# Side-chain mutations in a minibinder against an HflX C-terminal domain-containing protein

The target is an HflX C-terminal domain-containing protein from Clupeocephala.

Target sequence: SYEPSEPNSLPISALRGQGLEELKTVVEEAIVRSTGKQVLTLPVDLSSSQLSWLYKEATVQEVDVNPDEGSAVVKVIISAAAYGRYRKMFQLS

Starting minibinder: NEEREELEELLLEVFLERLEIILQQIEKVEEIAEVIRRRHREEGGEESEEELQRKLDDLHYPAKENIAQNIKEVLSIYEEAVAAIRN

Backbone model:
């Protein structure tokens, strides 16, 4: 296996940082491509069943809670069909 | 070889960081649950304890399943990527 010399140890650490971000992007794109779905960022009212529905019908990636307003912003991976059902169920045009 | 091993190490770091983000959803679910509990307390008996528990169950069970499925998908992609590097 490759064992960098002392002067090259820092460049490997720097490369690791740069390559990490690029690799994250590739992995995220692969997830989206493999599922045939889209990534959406949706506001939800925590007093409604919107978030529970999204947990059941989509892949919830991130949730950003605003407790004072009783709301959240949710990043989801969701099929076009499921998103259509979501909008119809919660009357969101 | 050495470059392949280095790529596998970087790939592992990406997936571990991705798993950490997914697991942070557990904390977010509890934060949401606390919003639901606070609203129940503040509304002074309009909602029965049974109704509160149903709302909490309707949050926790789908969220747990979603988190588990997300982890499985990320691991599947990781395994596929490792296999591609090795071939």
């Amino acid at each position: 296996s490759y064992e960098p010399s002392e002067p090259n140890s820092l460049p490997i650490s720097a490369l690791r940082g740069q390559g990490l971000e690029e690799l994250k992007t590739v992995v995220e794109e692969a997830i989206v491509r493999s599922t045939g779905k889209q990534v959406l960022t949706l506001p939800v009212d925590l007093s409604s069943s919107q978030l529970s529905w999204l947990y059941k019908e989509a892949t919830v990636q991130e949730v950003d809670v605003n407790p004072d307003e009783g709301s959240a912003v949710v990043k989801v991976i969701i099929s076009a069909a499921a998103y259509g059902r979501y909008r119809k169920m919660f009357q969101l045009s | 070889n050495e470059e392949r091993e280095e790529l596998e190490e970087l790939l592992l770091e990406v997936f571990l960081e991705r798993l950490e983000i997914i697991l942070q959803q557990i904390e977010k679910v509890e934060e949401i649950a606390e919003v639901i509990r606070r609203r129940h307390r503040e509304e002074g008996g309009e909602e029965s304890e049974e109704e509160l528990q149903r709302k909490l169950d309707d949050l926790h069970y789908p969220a747990k399943e979603n988190i588990a499925q997300n982890i499985k998908e990320v691991l599947s992609i990781y395994e596929e990527a490792v296999a591609a590097i090795r071939n």

All structures and binding outcomes described here are computed predictions, with no affinity measurement behind them.

## 1. Q25L

Gln25, in the binder's first helix, hydrogen-bonds to the backbone of target Gln61 and lies against Glu62. With leucine here, the candidate ranks better and becomes the current lead. Leu25 rests against both of these strand residues, and binder Lys28 gains contact with target Val63, although binder Pro62 loses target Tyr55. Nonpolar contact with this strand appears to be worth more than the lost hydrogen bond.

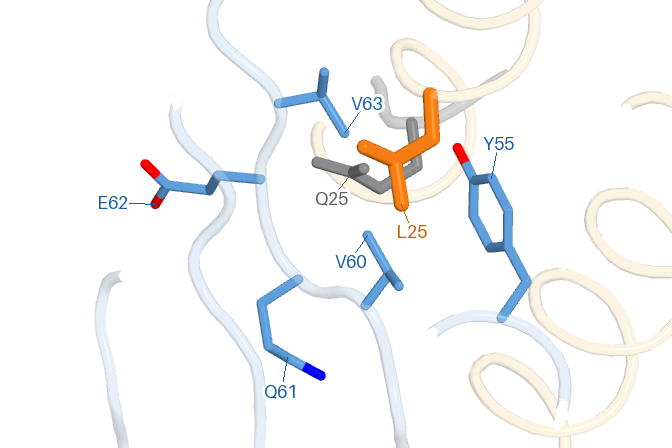
Q25L beside target Gln61, Glu62 and Val63, with the old side chain in gray, the new one in orange and target residues in blue. Throughout, dashed lines are the polar contacts of just the one model drawn; a bond that most other predictions lack is treated as absent in the text.

## 2. L10W

Binder Leu10, in the first helix, contacts target Arg16. The calculation strongly disfavors tryptophan in its place. The larger ring meets target Leu15, Gly19, Leu20 and Leu23, while binder Val14 loses contact with target Lys24. Its bulk may disturb the seating of the helix despite the added hydrophobic contact.

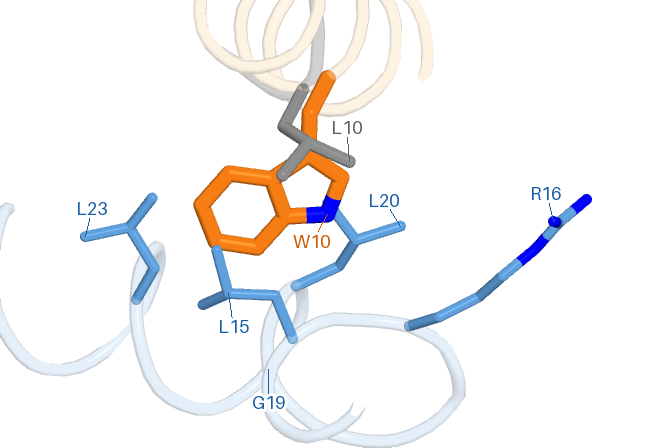
L10W with target Leu15, Arg16, Gly19, Leu20 and Leu23.

## 3. E6L

Near the binder's N-terminus, Glu6 only grazes target Ile12 and Arg16. Changing it to leucine leaves the ranking essentially unchanged. Leu6 reaches target Leu15, but this contact is probably too peripheral to matter.

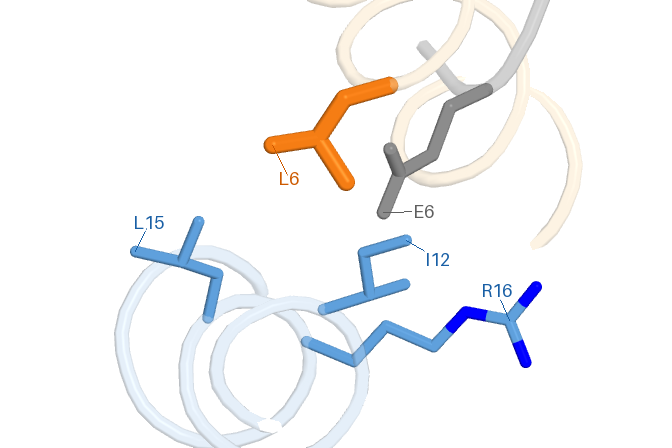
E6L with target Ile12, Leu15 and Arg16.

## 4. A81L

Ala81, late in the binder's second helix, has no persistent contact with the target. The leucine candidate is favored by the calculation and takes over as the current lead. Leu81 reaches target Pro11, suggesting that the longer nonpolar side chain spans a gap that alanine leaves open. Elsewhere, binder Glu3 and Arg18 form salt bridges with target Arg16 and Glu62, respectively, and binder Leu7 meets target Leu15, while binder Leu10 leaves Arg16.

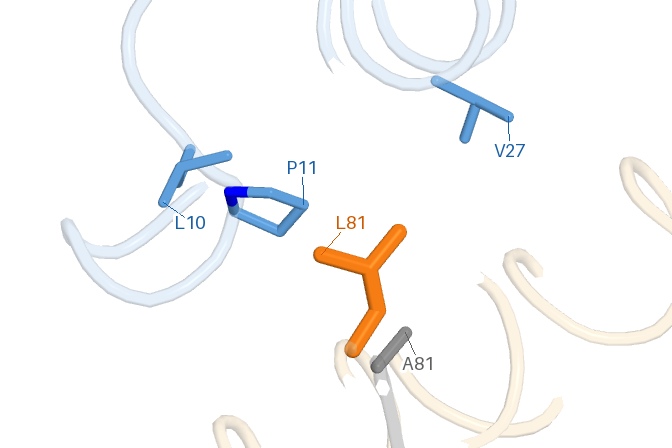
A81L with target Leu10, Pro11 and Val27.

## 5. N70Y

In the second helix, binder Asn70 touches target Thr59 and hydrogen-bonds to the backbone of Val60. Tyrosine ranks about level with the current lead and is not retained. Tyr70 keeps the Thr59 contact and hydrogen-bonds to target Gln61 instead, while binder Arg18 loses its own bond to Gln61. These gains and losses plausibly cancel.

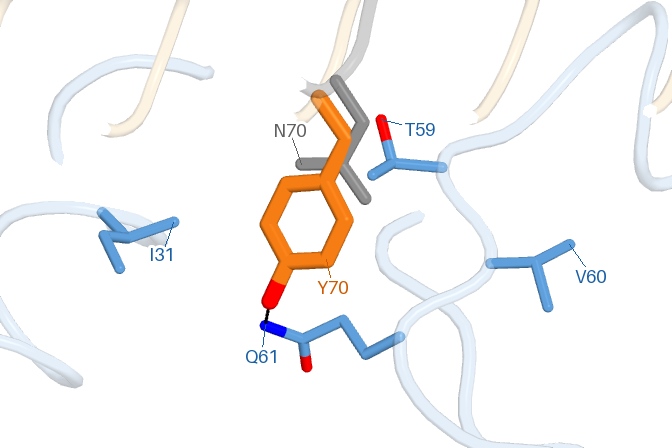
N70Y with target Thr59, Val60 and Gln61.

## 6. L25Q

Binder Leu25, which now lies along target Gln61, Glu62 and Val63, is returned to glutamine. The candidate ranks far worse. Gln25 hydrogen-bonds to the backbone of target Val60 and Gln61 but gives up Glu62 and Val63. As in the first comparison, leucine seems to suit this strand better, perhaps because an amide must shed water to make its bonds.

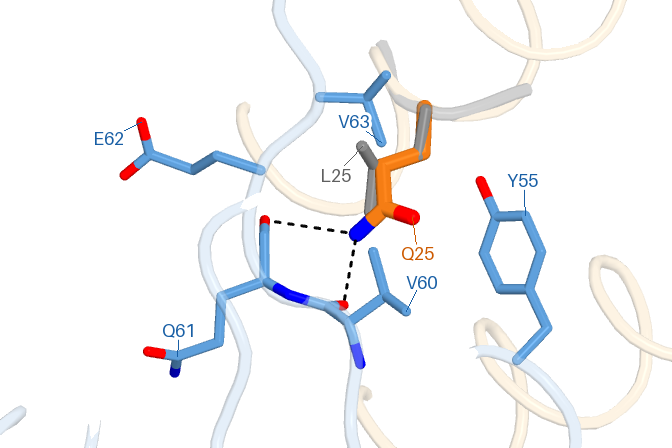
L25Q with target Val60, Gln61, Glu62 and Val63.

## 7. D58E

Asp58, in the binder's second helix, hydrogen-bonds through its backbone to target Ser52. Lengthening it to glutamate makes no appreciable difference to the ranking. Both the bond and the charge survive, which probably explains the tolerance.

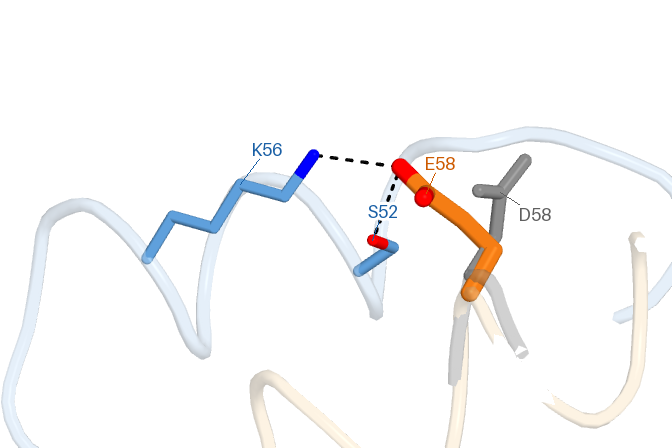
D58E with target Ser52 and Lys56.

## 8. N66S

From the second helix, binder Asn66 hydrogen-bonds to the backbone of target Tyr55, Ala58 and Val60, and also nestles against Tyr55 and Val60. Serine is heavily disfavored by the calculation. Only the Tyr55 contact remains, without the hydrogen bonds. An asparagine amide can donate and accept at once, and the short serine hydroxyl apparently cannot reach the same backbone groups.

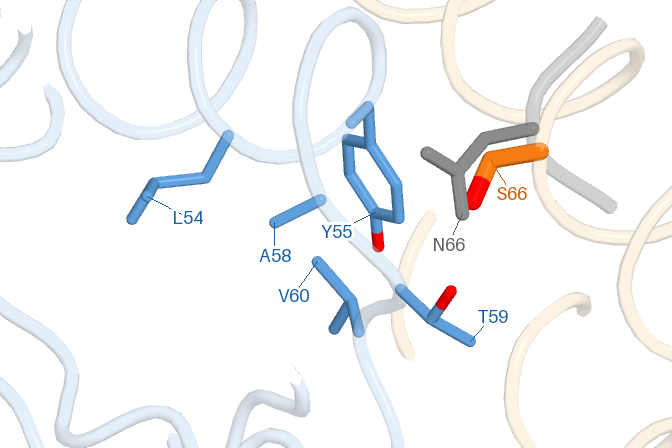
N66S with target Tyr55, Ala58 and Val60.

## 9. A63L

Binder Ala63, a helical turn before Asn66, sits against target Tyr55. With leucine, the candidate ranks much worse. No reliable bound arrangement is predicted, so its contacts cannot be read. A likely explanation is that Tyr55 leaves room for little more than a methyl group.

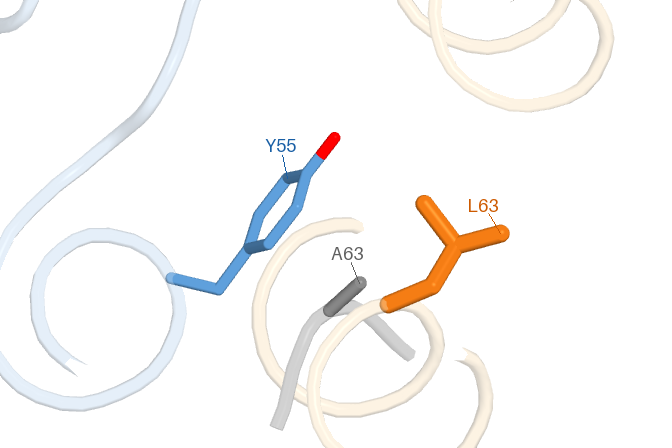
A63L with target Tyr55.

## 10. E31R

Glu31, in the binder's first helix, makes marginal contact with target Val65. Reversing its charge with arginine yields a comparable ranking, and the current lead stands. Arg31 only brushes target Val65 and Pro67, so neither charge seems to find a partner here.

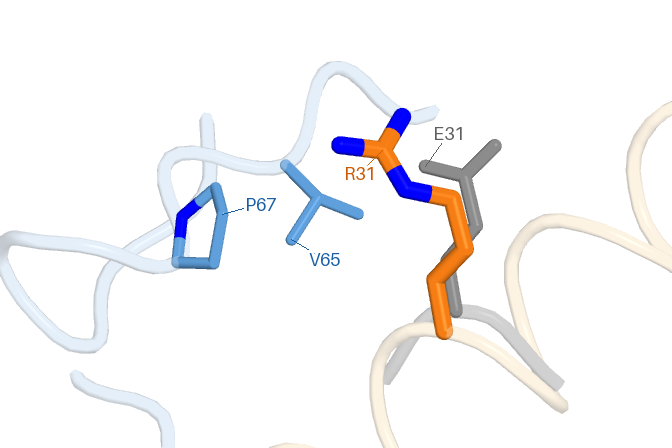
E31R with target Val65 and Pro67.

## 11. E13R

Binder Glu13, also in the first helix, leans on target Leu20. The calculation has no clear preference between it and arginine. Arg13 has only slight contact with Leu20, suggesting that neither this contact nor the negative charge contributes much.

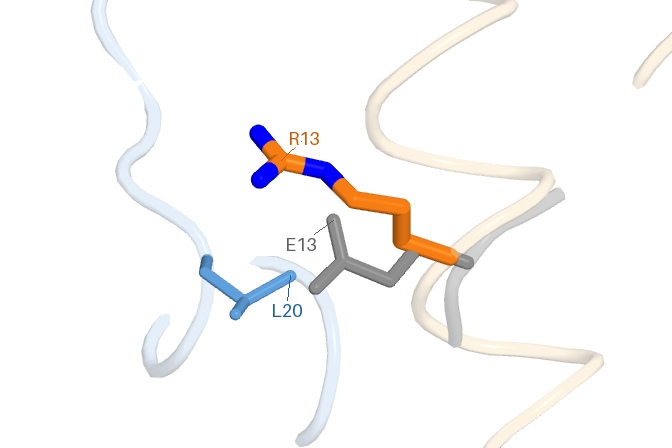
E13R with target Leu20.

## 12. A84E

Close to the binder's C-terminus, Ala84 contacts target Ile12. The glutamate candidate ranks much like the current lead. Glu84 has no lasting target contact, and the salt bridges of binder Glu3 and Arg18 disappear. These interactions therefore look dispensable, which argues against the salt bridges as the source of the gain from A81L.

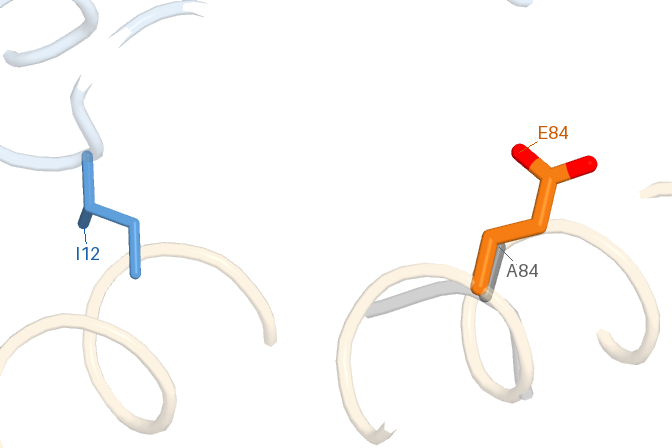
A84E with target Ile12.

## 13. P62N

Pro62, in the binder's second helix, rests against target Tyr55 and Lys56. Asparagine is neither favored nor disfavored. It preserves both contacts and hydrogen-bonds to target Ser52, while binder Asp58 loses its bond to that serine. Trading one bond for another may account for the even result.

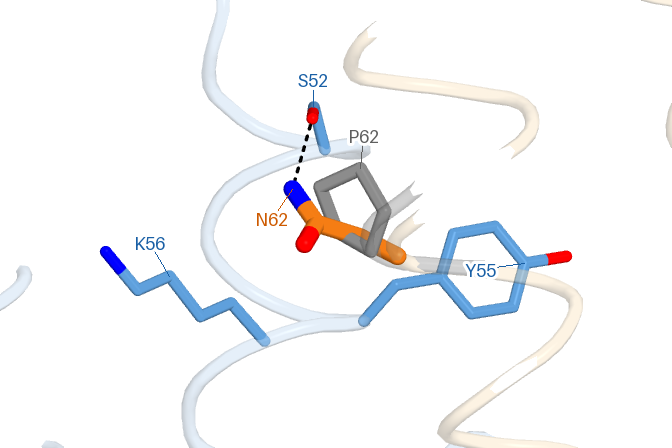
P62N with target Ser52, Tyr55 and Lys56.

## 14. E17D

Binder Glu17 forms a salt bridge from the first helix to target Lys24. Shortening it to aspartate leaves the ranking about where it was. Asp17 scarcely reaches the lysine, so the bridge probably adds little, as is common for ion pairs exposed to water.

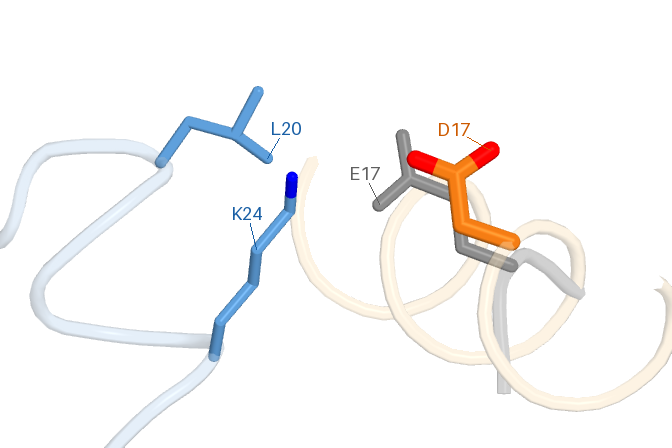
E17D with target Leu20 and Lys24.

## 15. E31V

Binder Glu31, at the fringe of target Val65, is next replaced by valine. This candidate ranks on a par with the current lead. Val31 makes fuller contact with Val65, but binder Ile32 and Val35 lose target Leu51 and Leu46, respectively, possibly offsetting the gain. Acidic, basic and nonpolar side chains thus fare alike here.

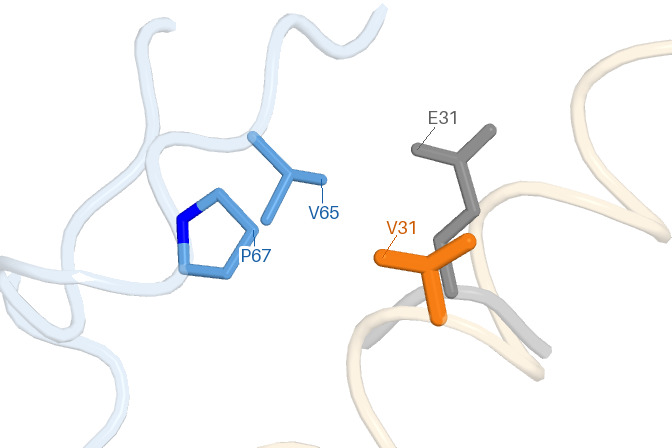
E31V with target Val65 and Pro67.

## 16. I36F

Ile36, in the binder's first helix, does not consistently touch the target. Phenylalanine produces no real change in rank and is not kept. Phe36 reaches target Leu46, while binder Leu7 loses target Leu15. The contacts alone do not explain why extending a nonpolar side chain helps at position 81 but not here.

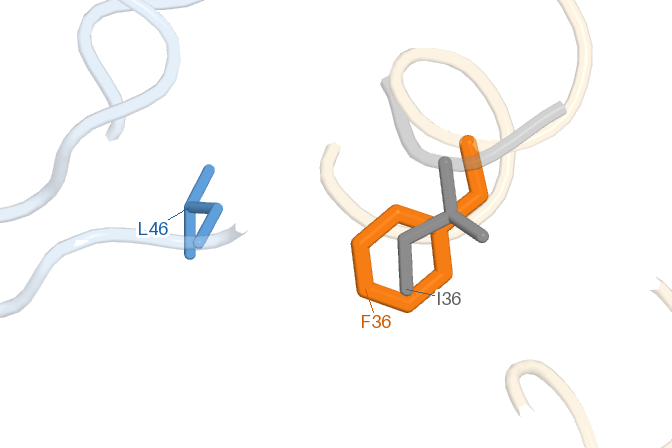
I36F with target Leu46.

## What the target asks of a binder

The best design is Q25L/A81L, which ranks far better than the starting minibinder and has a confidently predicted interface.

Final sequence: NEEREELEELLLEVFLERLEIILQLIEKVEEIAEVIRRRHREEGGEESEEELQRKLDDLHYPAKENIAQNIKEVLSIYEELVAAIRN

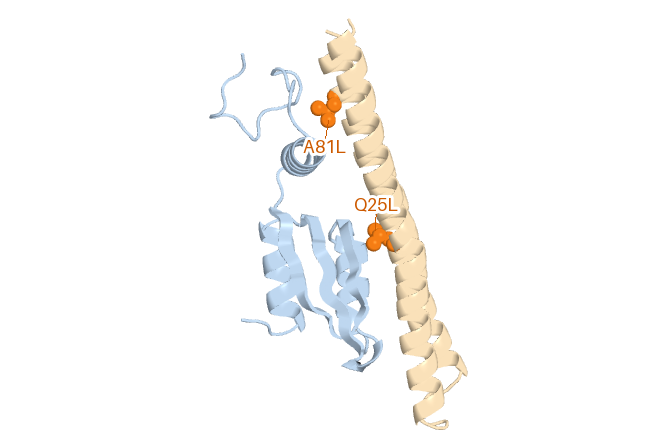
The final complex, with the target in pale blue, the binder in pale orange and the side chains that differ from the start as orange spheres.

The predictions favor leucine at binder position 25, along the target strand from Gln61 to Val63, and at position 81, against target Pro11. They also favor keeping Asn66, whose amide engages the target backbone, and the small Ala63 beside target Tyr55.

Other modelled nonpolar contacts join binder Val14 to the target helix spanning Leu20 to Val27, binder Ile32 and Val35 to target Leu46, and binder Ile77 to target Ile31. These binder positions are not mutated, so their importance is inferred from structure alone.

Binder positions 6, 13, 17, 31, 36, 58, 62, 70 and 84 accept the mutations tried without clear benefit, and an extra contact or an altered charge is no guarantee of a better rank. The calculation argues against tryptophan at position 10, glutamine at 25, added bulk at 63 and shortening Asn66 to serine.